# Changing a minibinder against a Xylariales four helix bundle protein

A lone tryptophan sits within the helical binding site of this four helix bundle protein from Xylariales, among tyrosines, methionines and charged side chains.

Target sequence: MTSQTDLIVLIIRDFEENRRQFHTITGHSWRRRPSAEIAAIADGLNECLTFTRSGMEKPTSAAEYEMVEGMVDELEHMYYQAMNAWMRKTRIEYQLMLRIREIQHV

The starting minibinder has 71 residues and two helices: MKEKEDRKKRREIIEKFKKYFRRPKRILEEIMGTDDREQLRQFDEELDKLFEEFLKSRREYRRVARKLKRD

In silico complex, binder last:
């Protein structure tokens, strides 16, 4: 059985890794990544969000609850931004595909 | 009470994003197998609509997020 303290340690570790992955697509960096890789980062954030929310079910203190709630807030924002980047990249890839087809007369 | 309602709204916006974001991927997969120019134009219009809806939701999300930061 996993104690609440052990759960929080795992949540923090998962959060930090997913935040690190998210920062590889911030600013203009998403432009260099295929849309599939951006989607994978968004999927990781979503899984992390679900896991982090489970840490709010049995908090051992108000400070712990507030810390986990803060991570949830950050994850929701990062997920939103990752999906925004994904949508923008997907549209660019589609428009590029259309231009290639125009050049090839197909 | 108000903060809890705003967090619920933010979560609902996030869940809407999850529900609708498979659609651009499906559209791209379908156009890989078609050469019909009219169908490709229709897909482009559909992607434009999805992007516009996302931008509208982005404004709503930012409004809710600003309220939560004030607390």
């Amino acid at each position: 059985m996993t104690s609440q303290t052990d759960l929080i340690v795992l949540i923090i570790r998962d959060f930090e890794e997913n935040r690190r992955q998210f920062h590889t697509i911030t600013g203009h960096s998403w432009r260099r990544r295929p849309s599939a890789e951006i989607a994978a980062i968004a999927d990781g954030l979503n899984e992390c969000l679900t896991f982090t929310r489970s840490g709010m079910e049995k908090p051992t203190s108000a400070a712990e609850y507030e810390m986990v709630e803060g991570m949830v807030d950050e994850l929701e924002h990062m997920y939103y931004q990752a999906m925004n980047a994904w949508m923008r990249k997907t549209r660019i890839e589609y428009q590029l595909m259309l231009r290639i087809r125009e050049i090839q007369h197909v | 009470m108000k903060e809890k309602e705003d967090r619920k709204k933010r979560r609902e916006i996030i869940e809407k994003f999850k529900k609708y974001f498979r659609r651009p991927k499906r559209i791209l997969e379908e156009i890989m197998g078609t050469d019909d120019r009219e169908q490709l134009r229709q897909f482009d219009e559909e992607l434009d609509k999805l992007f516009e809806e996302f931008l509208k939701s982005r404004r709503e999300y930012r409004r809710v997020a600003r309220k939560l930061k004030r607390d």

All structures and binding outcomes here are computed, and none is measured. A script chooses each design's changes and applies them to the current lead, the best binder so far.

## Design 1: tyrosine in place of Phe17, methionine in place of Leu28, arginine in place of Leu50

By the model, this design is far less likely to bind than the start. Originally, Phe17 rests against target Tyr80, and Leu28 against target Thr90 and Tyr94. The changed binder cannot be placed reliably, so contacts offer no explanation.

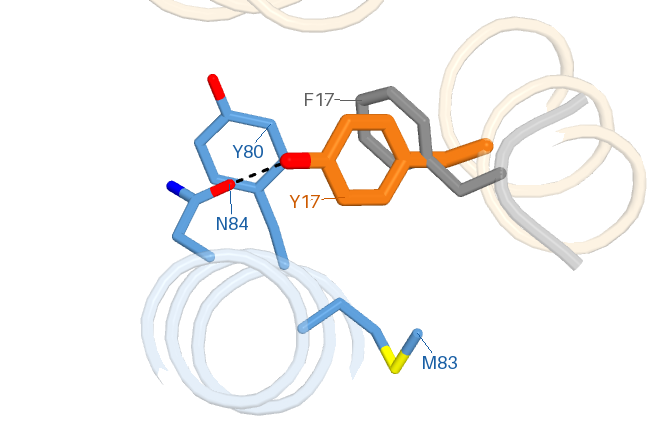
Tyrosine (orange) in place of Phe17 (gray), with target Tyr80, Met83 and Asn84 (blue). Here and below, any dashes link polar atoms that lie close in one sampled model; the text follows the consensus of the predictions, so the two can differ.

## Design 2: leucine in place of Ile14, tyrosine in place of Phe51, phenylalanine in place of Tyr61

The predicted chance of binding is about the same. Leu14 keeps isoleucine's partners, while Tyr51 trades target Arg88 for Arg91. Lacking a hydroxyl, Phe61 loses the hydrogen bonds to target His77. The start remains the current lead.

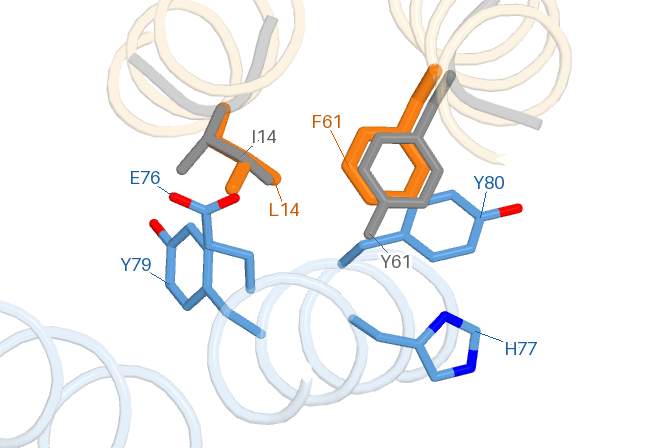
Leucine in place of Ile14 and phenylalanine in place of Tyr61, with target His77 and Tyr80.

## Design 3: histidine in place of Arg7, methionine in place of Arg10, phenylalanine in place of Leu47

The model finds binding less likely. The arginines' salt bridges to target Glu69, Asp73 and Glu76 disappear, suggesting that this acidic patch prefers positive partners. Phe47 may also contribute, shifting from target Tyr94 to Thr90 and Arg91.

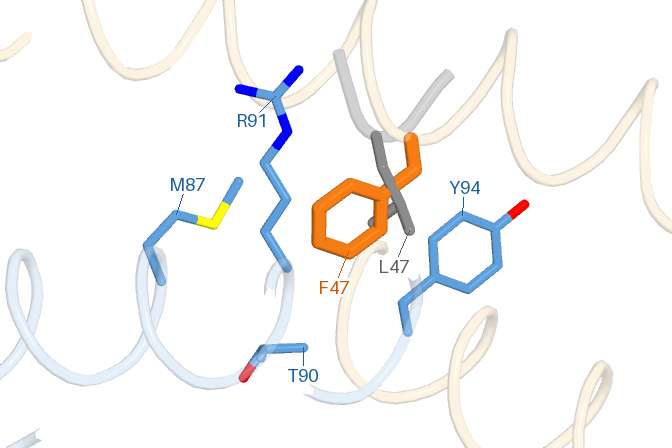
Phenylalanine in place of Leu47, with target Thr90, Arg91 and Tyr94.

## Design 4: glutamate in place of Arg11, lysine in place of Phe17, tryptophan in place of Arg58

Binding becomes far less likely, by the model, and no dependable arrangement emerges. Phe17 and Arg58 both lie against target Tyr80 in the current lead. Added charge or bulk around that ring may be unwelcome.

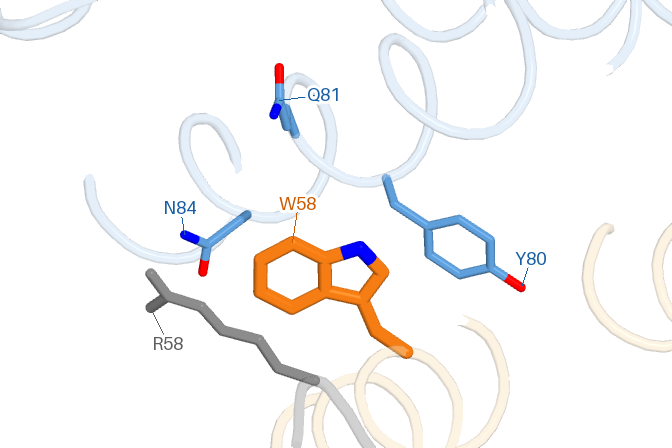
Tryptophan in place of Arg58, with target Tyr80, Gln81 and Asn84.

## Design 5: glutamate in place of Asp44, aspartate in place of Glu52

This design is far more likely to bind, by the model, and becomes the current lead. Where Asp44 touches target Tyr94, Glu44 forms a salt bridge with target Arg101, plausibly because its extra methylene supplies the reach. Asp52, like its predecessor, has no lasting contact here, but neither change is tested alone.

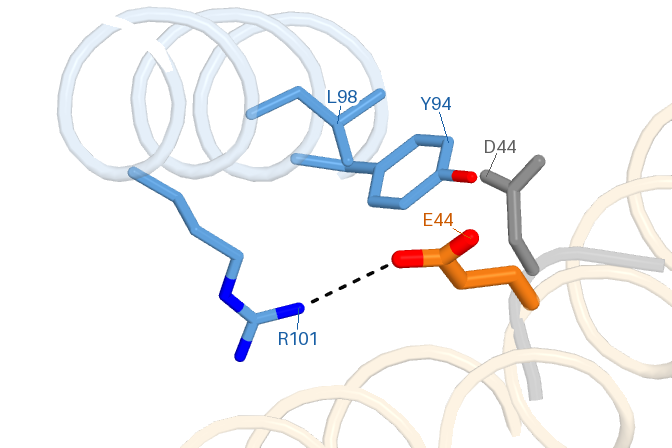
Glutamate in place of Asp44, with the old binder overlaid on the new pose, near target Tyr94 and Arg101.

## Design 6: phenylalanine in place of Ile14, histidine in place of Phe17, leucine in place of Tyr61

The modelled likelihood of binding falls steeply. The original side chains together cover target Glu76, His77, Tyr79, Tyr80 and Met83. Reshaping all three may spoil that fit, though there is no trustworthy complex to inspect.

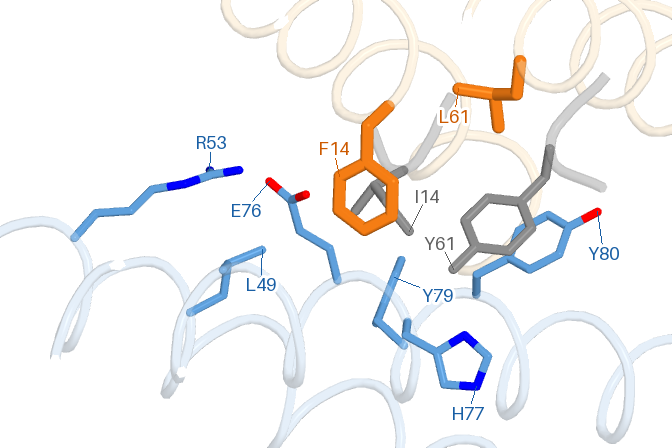
Phenylalanine in place of Ile14 and leucine in place of Tyr61, with target His77, Tyr79 and Tyr80.

## Design 7: glutamine in place of Arg11, proline in place of Glu15, isoleucine in place of Pro24

The model rates binding about as likely as before, so the current lead stays. Gln11 removes a positive charge beside target Arg53, while Pro15 gives up a salt bridge to it, and these effects may cancel. Ile24 keeps target Trp86 but loses Met87.

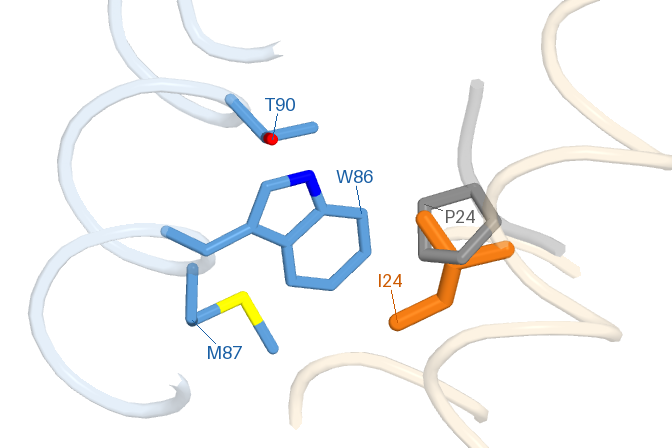
Isoleucine in place of Pro24, with target Trp86, Met87 and Thr90.

## Design 8: arginine in place of Lys25, isoleucine in place of Leu40, asparagine in place of Phe51

This combination is predicted to be less likely to bind. Phe51 covers target Met87, Arg91 and Tyr94, whereas small, polar Asn51 only grazes the first two. Ile40 loosens contact with target Arg101, and Arg25 exchanges a salt bridge to target Glu93 for a hydrogen bond to Ser35. Thinner packing is a plausible cause.

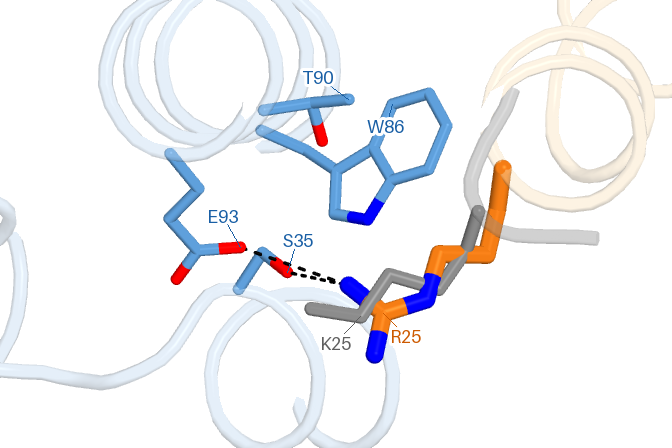
Arginine in place of Lys25, with target Ser35, Trp86 and Glu93.

## Design 9: leucine in place of Ile14, threonine in place of Leu50, tyrosine in place of Phe51

By the model, binding is much less likely. Tyr51 gains hydrogen bonds to target Thr90 and the Arg91 backbone but leaves Tyr94. Leu14 trades target Tyr79 for Tyr80, and position 50 stays off the interface. Binder Glu15 loses its salt bridge to target Arg53, which may contribute.

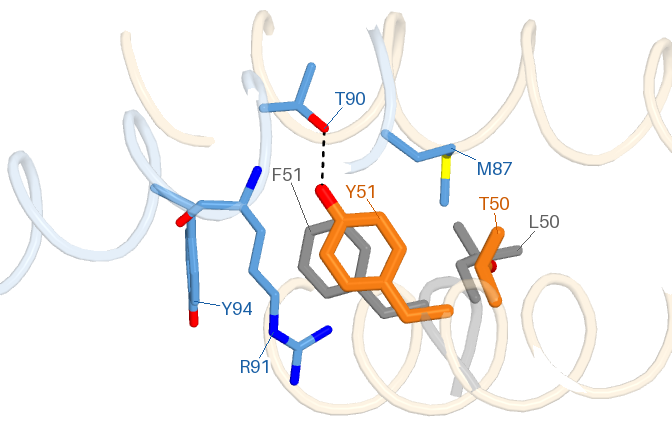
Tyrosine in place of Phe51 and threonine in place of Leu50, with target Thr90 and Arg91.

## Design 10: lysine in place of Arg7, leucine in place of Ile14, tyrosine in place of Phe51

The computed chance of binding drops sharply. Lys7 retains both salt bridges, Leu14 adds target Tyr80, and Tyr51 again exchanges target Tyr94 for hydrogen bonds. Binder Arg10 and Lys18 lose some packing, but the contacts do not explain so large a fall.

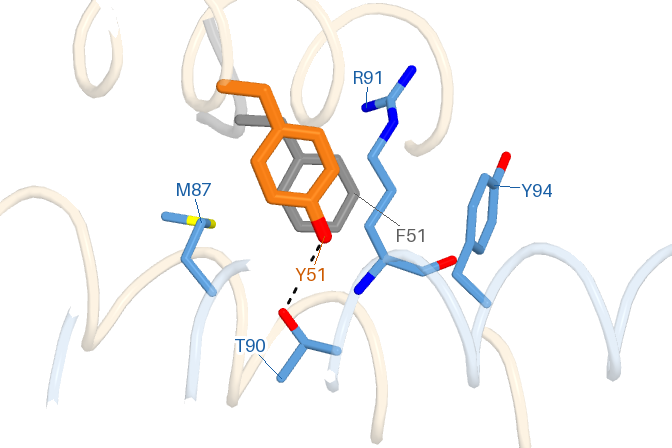
Tyrosine in place of Phe51, with target Thr90, Arg91 and Tyr94.

## Design 11: histidine in place of Arg22, phenylalanine in place of Tyr61

The model judges this design far less likely to bind. Shorter, mostly neutral His22 loses the salt bridge to target Asp43, and Phe61 keeps its packing but loses the hydrogen bond to target His77. Either loss could matter, although design 2 tolerates Phe61.

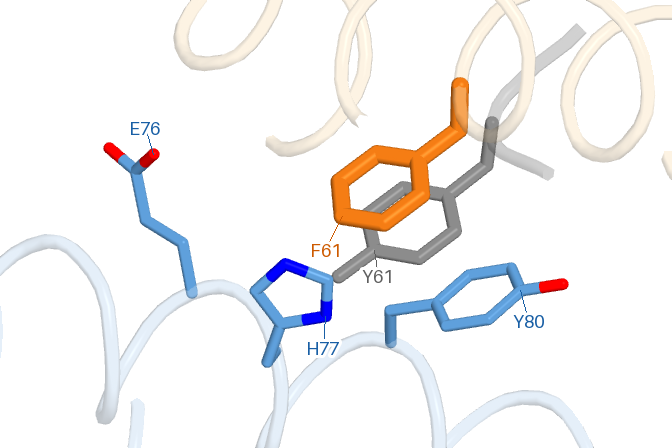
Phenylalanine in place of Tyr61, with target Glu76, His77 and Tyr80.

## Design 12: leucine in place of Phe17, tyrosine in place of Phe51, aspartate in place of Leu55

Binding is more likely, by the model, and all three changes enter the current lead. Leu17 preserves nonpolar contact with target Tyr80 and Met83, and Tyr51 hydrogen-bonds to target Thr90 and the Arg91 backbone. Asp55 has no steady partner, though its charge may suit nearby target Arg91. Tyr51 also appears in designs that fare badly, so its surroundings probably matter.

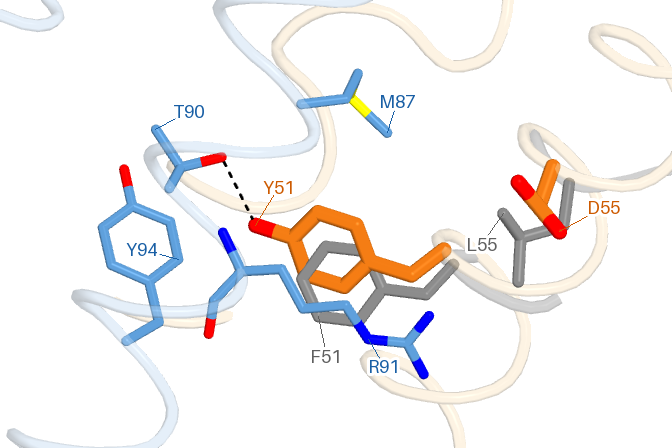
Tyrosine in place of Phe51 and aspartate in place of Leu55, with target Thr90 and Arg91.

## Design 13: lysine in place of Arg7, phenylalanine in place of Arg22, alanine in place of Met32

The predicted likelihood of binding hardly moves, and the current lead stands. Lys7 keeps only the salt bridge to target Asp73, Phe22 loses the one to target Asp43, and Ala32 meets target Arg101 through a backbone hydrogen bond instead of packing. New salt bridges from binder Arg11 and Lys25 may compensate.

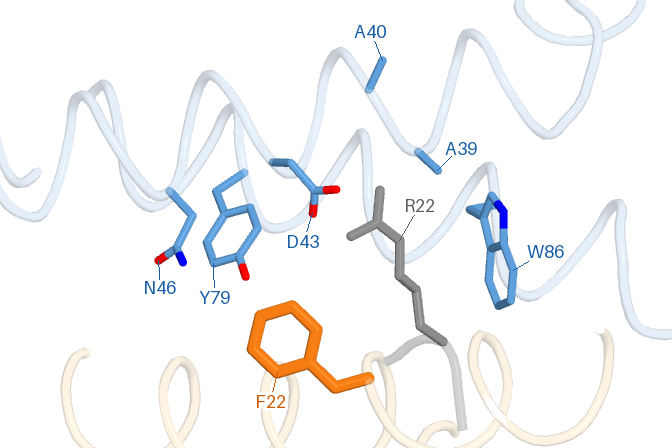
Phenylalanine in place of Arg22, with target Asp43, Asn46, Tyr79 and Trp86.

## Design 14: glutamate in place of Arg7, lysine in place of Arg58, phenylalanine in place of Tyr61

This design is less likely to bind, by the model. Glu7 puts negative charge beside target Glu69 and Asp73, probably turning attraction into repulsion. Lys58 still lies against target Tyr80, while Phe61 loses target His77.

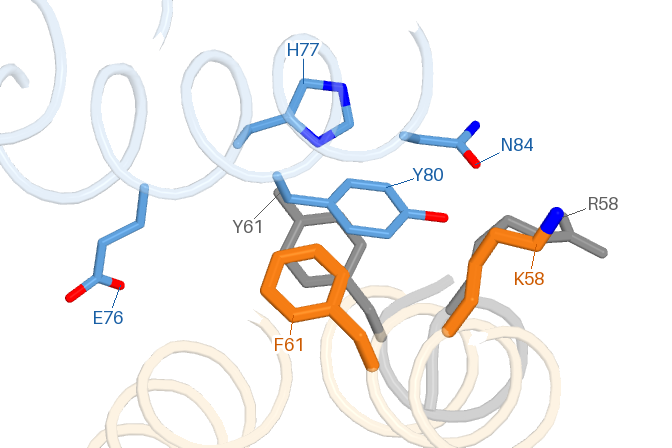
Phenylalanine in place of Tyr61 and lysine in place of Arg58, with target His77 and Tyr80.

## Design 15: asparagine in place of Arg10, glutamine in place of Phe54

The model makes binding far less likely. Asn10 forfeits the salt bridges to target Asp73 and Glu76, while Gln54 keeps target Met87 but loses Met83 and Asn84. Lost charge pairing, lost aromatic packing or both could be responsible.

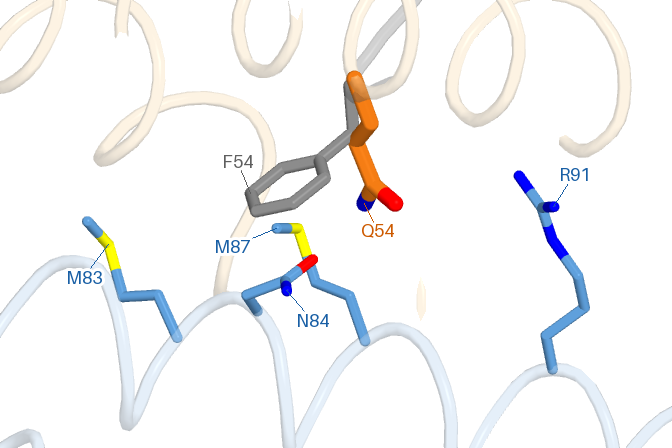
Glutamine in place of Phe54, with target Met83, Asn84 and Met87.

## Design 16: leucine in place of Ile14, alanine in place of Pro24, leucine in place of Asp71

More likely to bind by the model, this design becomes the current lead. Leu14 keeps the same partners, and position 71 remains off the interface. Ala24 holds target Trp86 and Met87 but loses Tyr94. Removing proline may regularize the helix, perhaps explaining why binder Lys25 now reaches target Asp43 and binder Leu28 reaches target Trp86 and Thr90.

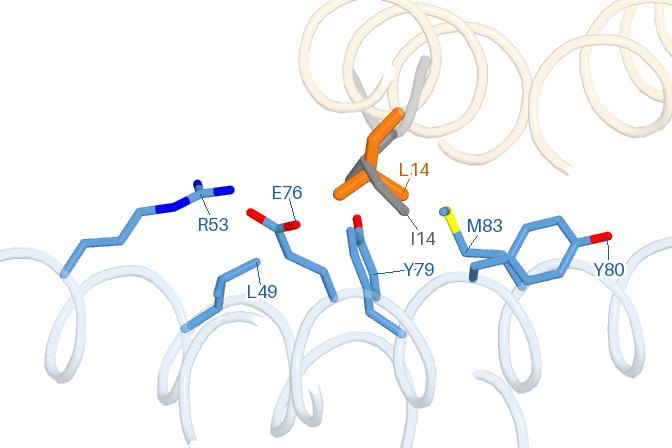
Leucine in place of Ile14, with target Glu76, Tyr79 and Tyr80.

## Design 17: threonine in place of Leu50, alanine in place of Arg58

Binding is predicted to be about equally likely, and neither change is kept. Position 50 only brushes target Met87 either way. Ala58 still meets target Tyr80, suggesting that arginine's length is dispensable here.

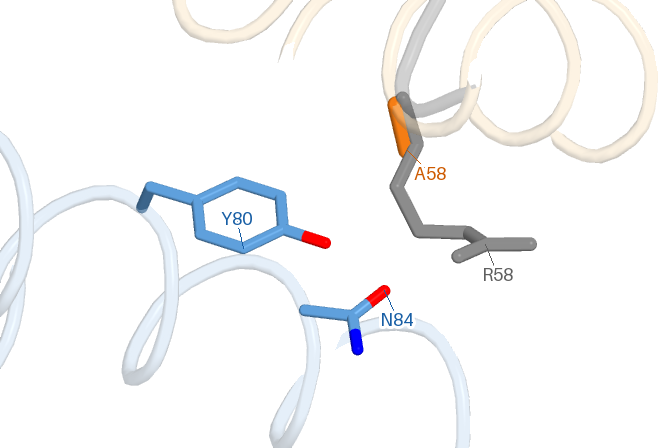
Alanine in place of Arg58, with target Tyr80 and Asn84.

## Design 18: arginine in place of Leu17, glutamate in place of Asp48, phenylalanine in place of Leu50

The modelled chance of binding declines. Arg17 adds contact with target Met83 and a hydrogen bond to Asn84, while Glu48 and Phe50 lose their predecessors' faint contacts. The cost may lie in placing charge among nonpolar groups, or in binder Glu44 losing its salt bridge to target Arg101.

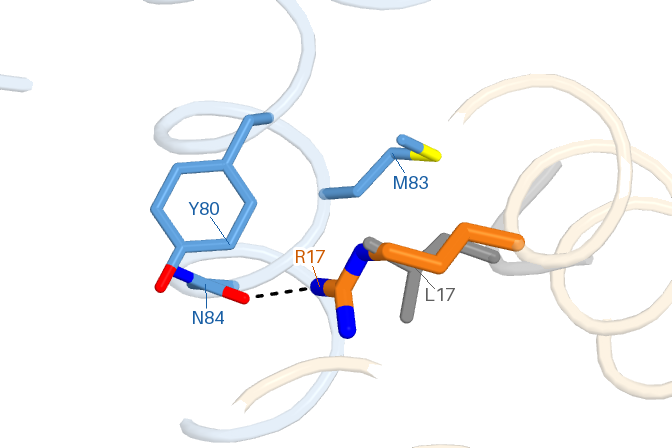
Arginine in place of Leu17, with target Tyr80, Met83 and Asn84.

## The final design and what the target wants

Design 16 is the overall best, far more likely to bind than the start by the model, with a confidently predicted interface. It carries the changes from designs 5, 12 and 16.

Final sequence: MKEKEDRKKRREILEKLKKYFRRAKRILEEIMGTDDREQLRQFEEELDKLYDEFDKSRREYRRVARKLKRL

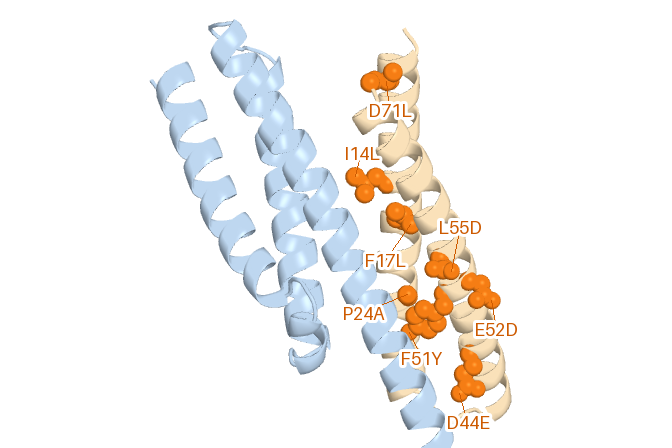
The final complex, with the target pale blue, the binder pale orange and side chains that differ from the start as orange spheres.

The predictions favor a nonpolar middle. Binder Leu14 and Leu17 cover the target's Tyr79 and Tyr80 patch, while binder Phe21, Ala24, Leu28, Leu47 and Phe54 line target Met83, Trp86, Met87 and Tyr94. Position 51 suits an aromatic ring, with tyrosine adding hydrogen bonds, and no design that replaces binder Tyr61 improves.

Around this middle, they favor complementary charges: binder Arg7 and Arg10 facing target Asp73 and Glu76, binder Lys25 facing target Asp43, and binder Glu44 and Asp52 reaching target Arg101 and Arg91, respectively.

Because changes always come in groups, advice on single positions remains an inference. With that limit, the predictions argue against removing or reversing the positive charge at binder positions 7 and 10, putting polar or charged groups at 17, or replacing the rings at 51 and 54 with small amides.